The target is a bacterial protein containing a NusG-like N-terminal domain; the sequence used here may be just one domain of it.

Target sequence: MLWYLLKTWEGKEKDLVDEIRRTVPPSVYDECFVIYQERIWRKQQRSVVHVEILFPGSVFLTCEDKGSSINRFEQVPAIAKLVATGSLTILPMMREDGEFLGKISGKDHTVRLSYVQKDEQGKVCRITEPLQICRGQIEKYQFKKRYAMIRHRLWGEERAIVLGIILKEDAQRKLLYENMEVSVERGAGDFIRDHIEGGY

The binder is a nanobody (VHH) with this starting sequence: QVQLQESGGGLVQPGGSLRLSCTASESISNFRIVGWYRQISGKERELVARIHTSFGITDYSDSVKGRFTITRDNTKNTVYLQMNSLKRGDTAVYYCNALRLSGGKLQNIWGQGTQVTVSS

Structure prediction before any mutation:
């Protein structure tokens, strides 16, 4: 499986994914996606899970290894048009970069929160995936901000990557996702539809 | 469209036990949280128990701690609520809930509910 980095403007990532899915034949590629990450935002006395783009301005495209080169994509009319208008730049990725990103983001292309447990002395004694995969690359923890910083080689350079963590106290609190727990009194009958969003 | 199907509700005497099941139409590993809420007649829906699928942490309301146990079986795409030492105050409609992440969006998915009645 080959990976390509599609560079676009920050804030245009989802628009580019939608455009490629609409205009590029499915036979050209396997998946086109944005990689997201989960983060904990502490707001007053609550822990809220927030989802954000891991690499702003970056879209990823995968395809089967058929001896392909970046030139195959330049022959696709829809892609050639996007390149010519300056809407994207296509860069092939090293195999190791795609393998790493695939491992930490999984099938849904989202880097999940990692649980970090401290012992009685305040020392980290347990971590879960995806951070566990990067165990030897952890440079520091910022427990109050709920992240770990790793240093990892991507696209030819050592880069600091911030990954979200969750602590025991977050799990002991009422952990809230974007769809806040709904407090609704209803009689017998229908419940509120499943698409009611908390948006908080 | 992802669906949740509850079963196992019914009528039981005080001190009795029931086991609720929630079966998902897709792998429960795709969810972030799966759990049970209940609505006691005339009151707001409240958390009963939930399990975080990534790291197995469970959370219980104080009113059910020590009496209820949430577990999961990934091979059956099912989450269970074992309810022991039932009290009349546990009478409610019990709802399965799952929090699914797809394409950067979080979605709540609710079951239709199953009635639990604790009466003499």
């Amino acid at each position: 499986m080959l990976w390509y980095l599609l560079k676009t403007w920050e804030g245009k990532e989802k628009d580019l994914v939608d455009e490629i899915r609409r205009t590029v034949p499915p036979s050209v590629y396997d998946e086109c996606f944005v990689i997201y990450q989960e983060r904990i935002w502490r707001k007053q006395q609550r822990s809220v899970v927030h989802v954000e783009i891991l690499f702003p301005g970056s879209v990823f495209l995968t395809c089967e290894d058929k001896g392909s080169s970046i030139n195959r994509f330049e022959q696709v009319p829809a892609i050639a048009k996007l390149v010519a208008t300056g809407s994207l730049t296509i860069l092939p990725m090293m195999r190791e970069d795609g393998e790493f990103l695939g491992k930490i983001s999984g099938k849904d292309h989202t880097v999940r929160l990692s649980y970090v447990q401290k012992d009685e002395q305040g020392k980290v004694c347990r971590i879960t995936e995806p951070l566990q995969i990067c165990r030897g690359q952890i440079e520091k923890y910022q427990f109050k901000k709920r992240y770990a910083m790793i240093r990892h080689r991507l696209w030819g350079e050592e880069r600091a990557i911030v990954l979200g963590i969750i602590l025991k106290e977050d799990a002991q609190r009422k952990l809230l996702y974007e769809n806040m727990e709904v407090s609704v009194e209803r009689g017998a009958g229908d419940f509120i539809r499943d698409h009611i969003e908390g948006g908080y | 469209q992802v669906q949740l199907q509850e079963s196992g509700g019914g009528l039981v005497q005080p001190g009795g036990s029931l086991r609720l099941s929630c079966t998902a139409s897709e792998s429960i590993s795709n969810f972030r949280i799966v759990g049970w809420y209940r609505q006691i007649s005339g009151k707001e829906r409240e958390l009963v128990a939930r399990i975080h699928t990534s790291f197995g942490i469970t959370d219980y309301s104080d009113s059910v701690k020590g009496r209820f146990t949430i577990t999961r079986d990934n091979t059956k795409n099912t989450v269970y609520l074992q309810m022991n030492s039932l009290k009349r105050g546990d009478t409610a409609v019990y709802y399965c809930n799952a929090l699914r992440l797809s394409g950067g969006k979080l979605q709540n998915i609710w079951g239709q509910g199953t009635q639990v009645t604790v009466s003499s």

The site on the target combines strand residues such as Glu38, Val51 and Tyr115, a loop running from Lys107 to Leu113, and a stretch around Tyr177. Numbering is sequential along each chain and follows no antibody scheme. Nothing here is measured: all structures and outcomes are computed predictions. Each variant is made from the current lead, the best design so far, and compared with it.

## Variant 1: arginine 32 to proline

The predicted bottom line on arginine 32 to proline is poorer binding. In CDR1, Arg32 forms salt bridges with target Glu38 and Asp108 and rests against Tyr177 and the like-charged Arg112. Proline cannot form such bridges, a plausible cost, though this variant has no reliable pose to inspect.

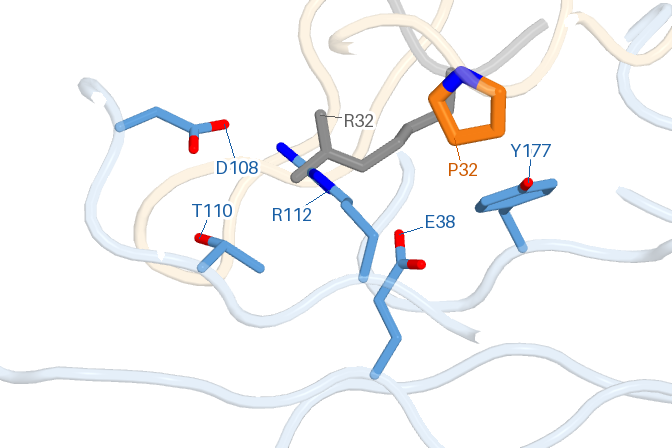
Arginine 32 (gray) to proline (orange), with target Glu38, Asp108, Arg112 and Tyr177 in blue. In every panel, a dashed line is a polar contact in that particular model; the text counts only contacts that most of the models share.

## Variant 2: threonine 53 to serine

After threonine 53 to serine, modelled binding is worse than that of the current lead. Thr53, in CDR2, only grazes target Arg112. Serine keeps the hydroxyl and drops a methyl group, but the binder's placement becomes uncertain, and the contacts do not explain the loss.

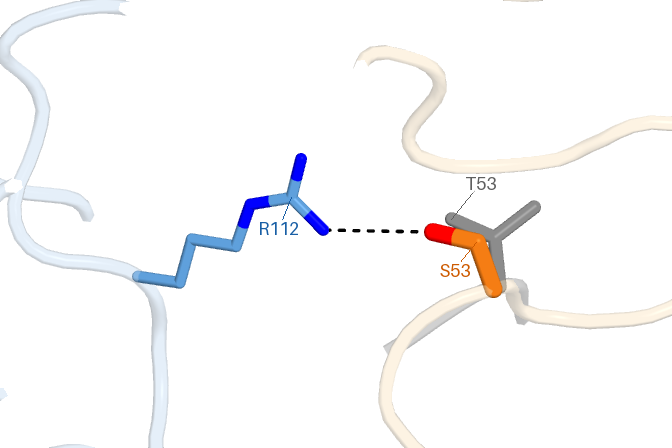
Threonine 53 to serine, with target Arg112.

## Variant 3: arginine 32 to tyrosine

If we change arginine 32 to tyrosine, the computed verdict is a large impairment. No dependable pose emerges. A bulky, neutral ring is presumably a poor substitute for a flexible cation beside the target's Glu38 and Asp108.

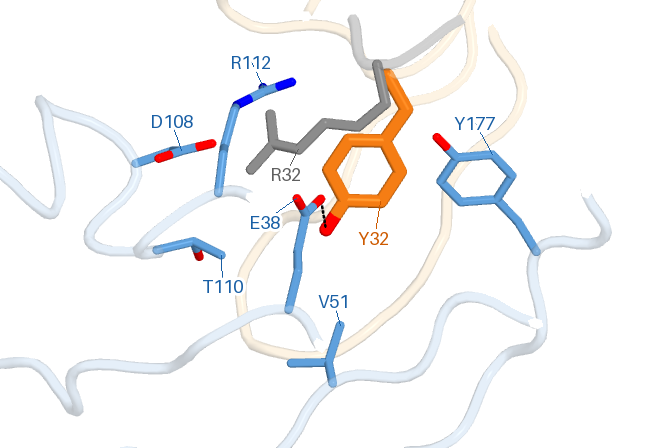
Arginine 32 to tyrosine, with target Glu38, Asp108, Arg112 and Tyr177.

## Variant 4: arginine 32 to glutamate

With arginine 32 changed to glutamate, the binder is expected to bind much less readily. Its position is again unresolved, but reversing the charge probably turns attraction to the target's Glu38 and Asp108 into repulsion.

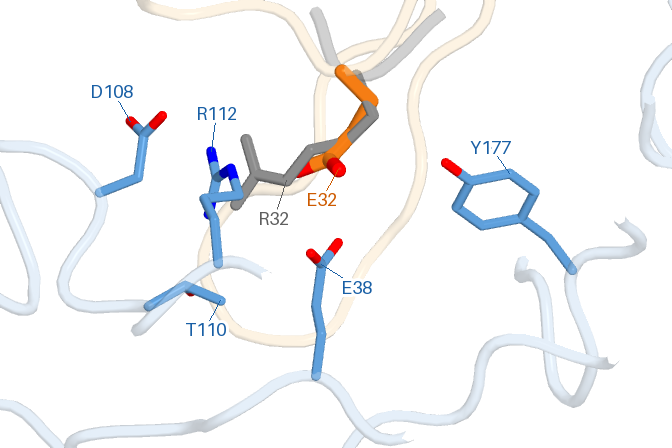
Arginine 32 to glutamate, with target Glu38, Asp108 and Arg112.

## Variant 5: isoleucine 33 to alanine

For isoleucine 33 to alanine, the prediction is improved binding, and this variant becomes the current lead. Ile33, in CDR1, presses against target Tyr177, which alanine hardly reaches. The pose shifts, and binder Leu106 and Asn108 lose their hydrogen bonds to target Asn179. A gain despite these losses suggests that the smaller side chain lets the binder settle more comfortably.

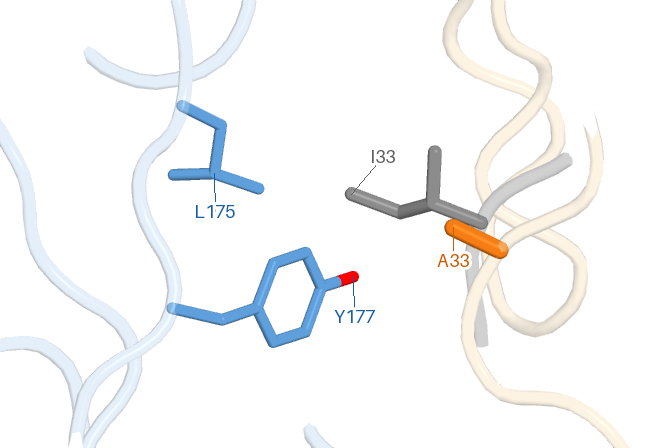
Isoleucine 33 to alanine, with target Leu175 and Tyr177.

## Variant 6: leucine 101 to tyrosine

After leucine 101 to tyrosine, predicted binding is better than the current lead's. Leu101, in CDR3, touches target Val51 and Thr110. In a shifted pose, tyrosine keeps both, reaches target Asp108 and Glu38, and hydrogen-bonds to the latter. Binder Arg32 also gains a hydrogen bond to the backbone of target Thr110. A ring tipped with a hydroxyl seems to suit this partly nonpolar, partly acidic patch. Tyr101 is carried forward with Ala33.

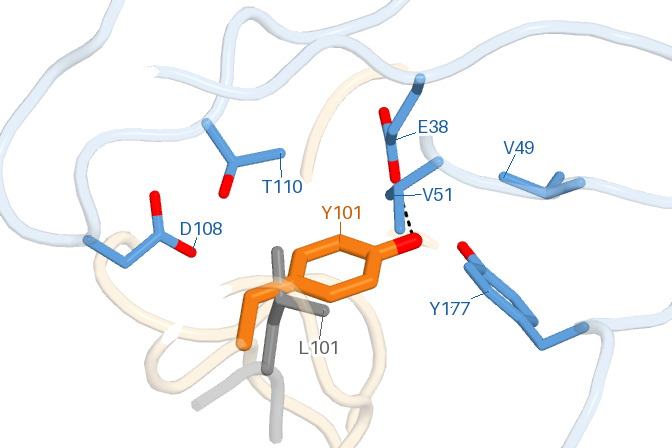
Leucine 101 to tyrosine, with target Glu38, Val51, Asp108 and Thr110.

## Variant 7: asparagine 108 to tyrosine

If we change asparagine 108 to tyrosine, the modelled verdict is essentially no change. Binder Asn108, in CDR3, brushes target Glu181 and Val182. Tyrosine instead lies against target Asp194, while the pose moves and binder Arg32 loses its packing with target Tyr177. Gain and loss may cancel, and the edit is not kept.

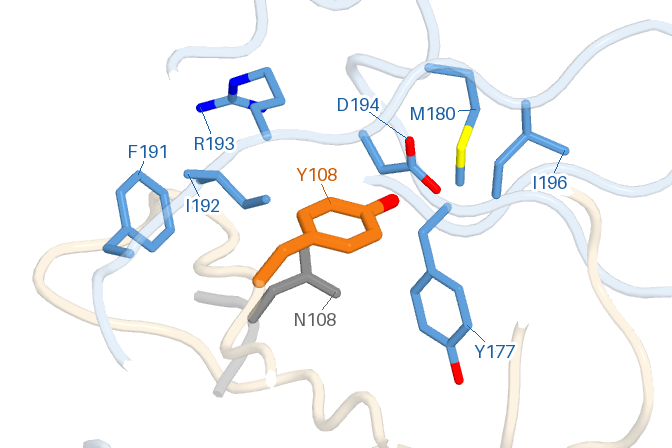
Asparagine 108 to tyrosine, with target Tyr177, Met180 and Asp194.

## Variant 8: leucine 99 to phenylalanine

With leucine 99 changed to phenylalanine, the binder is predicted to bind more readily. Both side chains at this CDR3 position sit against target Tyr177 and Met180, though the pose adjusts and binder Leu106 no longer packs against Tyr177. Since the partners are unchanged, we can only infer that an aromatic ring fits them better. Phe99 joins Ala33 and Tyr101 in the current lead.

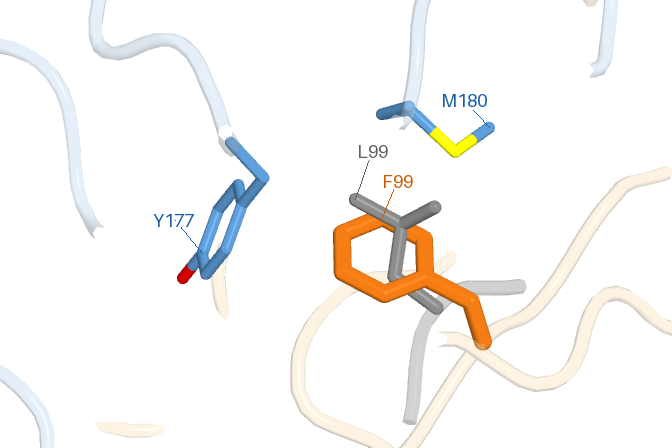
Leucine 99 to phenylalanine, with target Tyr177 and Met180.

## Variant 9: arginine 100 to threonine

The computed bottom line on arginine 100 to threonine is much poorer binding. Arg100, in CDR3, only skims target Asp108. Threonine hydrogen-bonds to that residue, and binder Tyr101 gains packing against it as the pose shifts, while binder Asp59 loses its packing with target Lys174. These contacts do not explain so large a drop; losing a positive charge near an acidic patch is one possible cause.

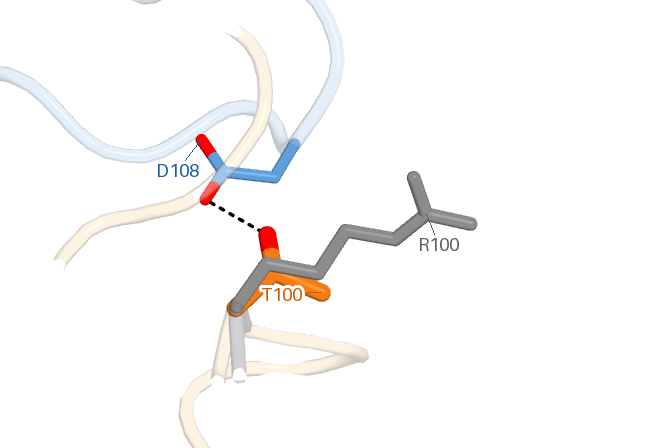
Arginine 100 to threonine, with target Asp108.

## Variant 10: alanine 33 to valine

After alanine 33 to valine, expected binding falls below the current lead's. Alanine has no stable target contact here, whereas valine restores packing against target Tyr177. The pose moves, bringing binder Tyr101 against target Asp108. Both valine and isoleucine fare worse than alanine, which suggests that branched bulk here hinders the binder's seating.

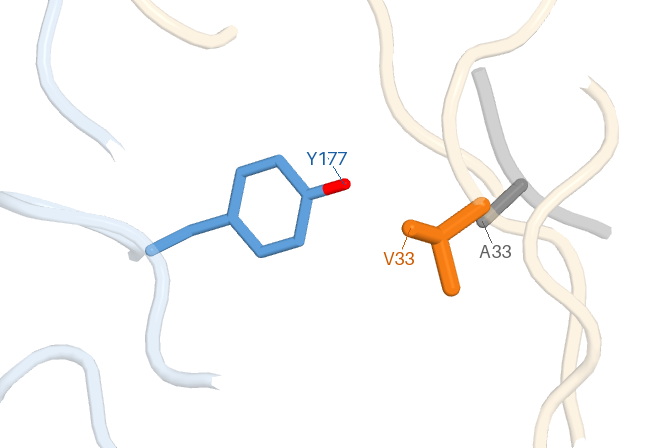
Alanine 33 to valine, with target Tyr177.

## Variant 11: asparagine 30 to lysine

If we change asparagine 30 to lysine, the predicted verdict is impairment. Asn30, in CDR1, lightly touches target Lys107 and Arg112. Lysine puts a positive charge close to that of Lys107, so repulsion is the likely cost.

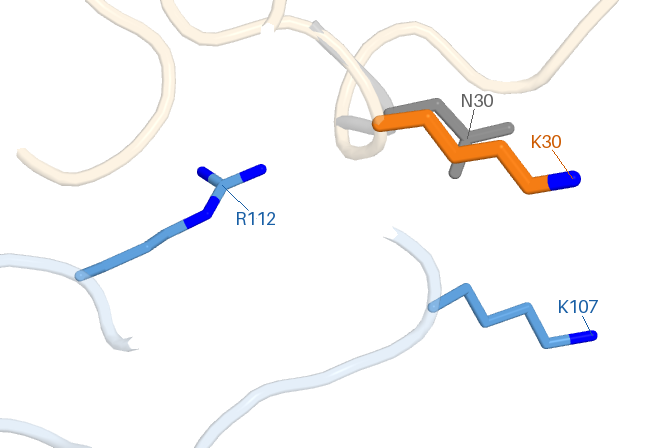
Asparagine 30 to lysine, with target Lys107 and Arg112.

## Variant 12: phenylalanine 55 to asparagine

With phenylalanine 55 changed to asparagine, the binder is modelled as binding less readily. Phe55, in CDR2, covers target Leu113, Ser114, Tyr115 and Ile166, while the small, polar asparagine makes only glancing contact with Leu113 and Thr128. The shifted pose adds packing by binder Leu47, Arg50 and Ser54, apparently too little to replace a ring on this largely hydrophobic surface.

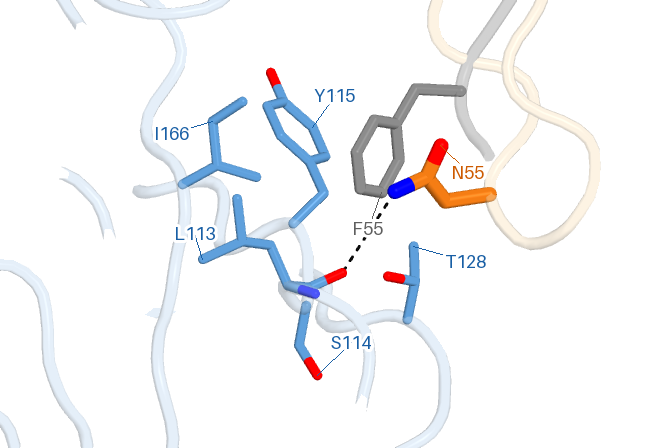
Phenylalanine 55 to asparagine, with target Leu113, Ser114, Tyr115 and Ile166.

## Variant 13: threonine 53 to glycine

For threonine 53 to glycine, the prediction is much poorer binding. In the current lead, Thr53 now hydrogen-bonds to target Arg112. Glycine loses that bond, the pose shifts, and binder Ser54 loses its own bond to Arg112. Because serine also fares worse, threonine may contribute by shaping the loop as well as by supplying a hydroxyl.

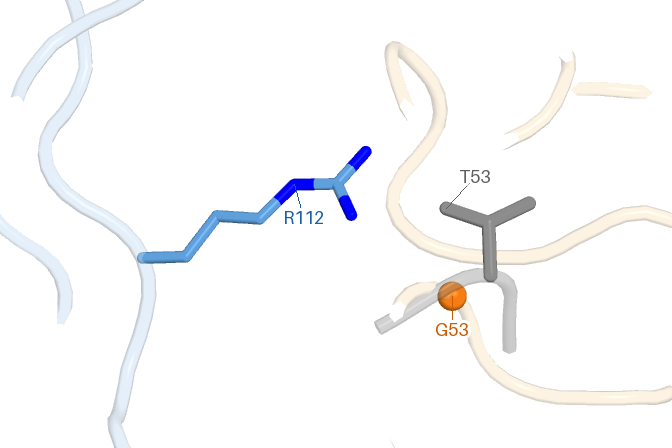
Threonine 53 to glycine, with target Arg112.

## Variant 14: tyrosine 101 to asparagine

After tyrosine 101 to asparagine, computed binding is far worse than the current lead's. The hydrogen bond to target Glu38 disappears, and only faint contacts with Val51, Asp108 and Thr110 remain. In the altered pose, binder Arg32 also loses its bond to the backbone of target Thr110. Polarity seems insufficient without tyrosine's reach and surface.

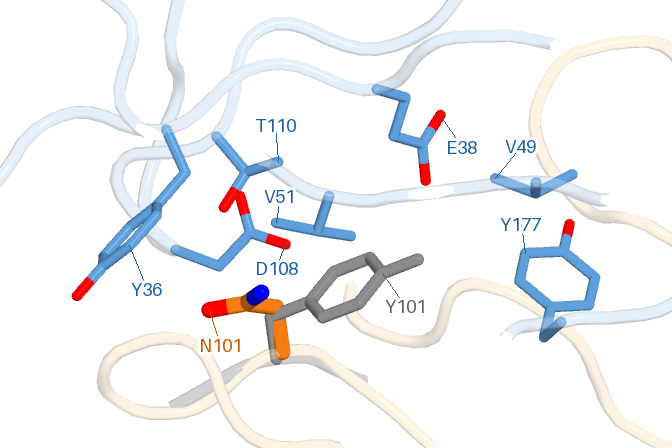
Tyrosine 101 to asparagine, with target Glu38, Val51, Asp108 and Thr110.

## Variant 15: arginine 32 to leucine

If we change arginine 32 to leucine, the expected verdict is impairment. Leucine lies against target Glu38 and Tyr177 but forfeits the salt bridges and the bond to Thr110. As the pose shifts, binder Arg100 takes over a salt bridge to target Asp108, and binder Tyr101 trades its bond to target Glu38 for one to the Val49 backbone. This rearrangement appears to compensate only partly.

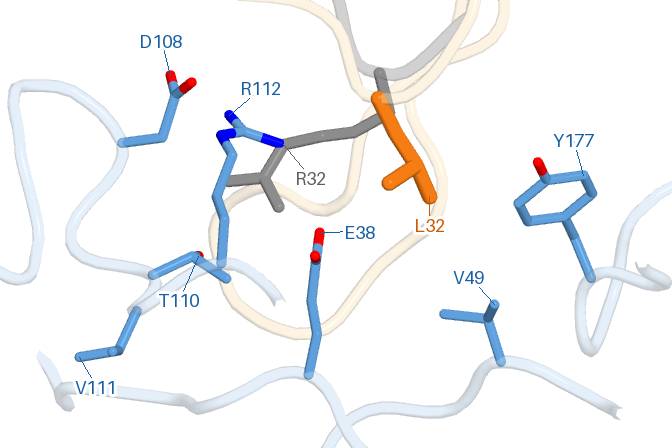
Arginine 32 to leucine, with target Glu38, Val49, Asp108, Thr110 and Tyr177.

## The overall best design

The best design combines isoleucine 33 to alanine, leucine 99 to phenylalanine and leucine 101 to tyrosine. Its predicted binding is far better than the starting design's, with moderate confidence in the modelled interface.

Final sequence: QVQLQESGGGLVQPGGSLRLSCTASESISNFRAVGWYRQISGKERELVARIHTSFGITDYSDSVKGRFTITRDNTKNTVYLQMNSLKRGDTAVYYCNAFRYSGGKLQNIWGQGTQVTVSS

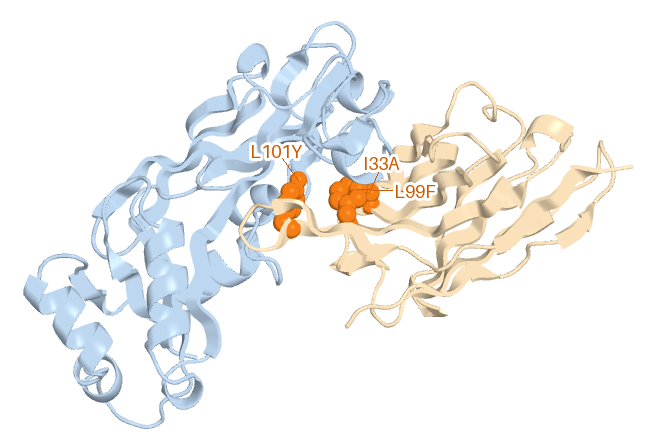
The final complex, with the target pale blue, the binder pale orange and the side chains that differ from the start as orange spheres.

## What this target wants from a binder

The predictions favor arginine at binder position 32, paired with target Glu38 and Asp108, and arginine at 100, for less clear reasons. They favor aromatic rings on three patches: binder Tyr101 by target Glu38, Val51 and Thr110; binder Phe99 on target Tyr177 and Met180; and binder Phe55 on the surface around target Tyr115. Binder Thr53 and Ser54 supply hydrogen bonds to target Arg112, while binder position 33 does best with a small alanine.

In the binder, the predictions argue against replacing Arg32, especially with glutamate or tyrosine, and against branched bulk at 33, positive charge at 30, trimming Thr53, or small polar residues at 55 and 101. An added contact does not by itself mean better predicted binding, so judge each edit by its effect on the whole interface.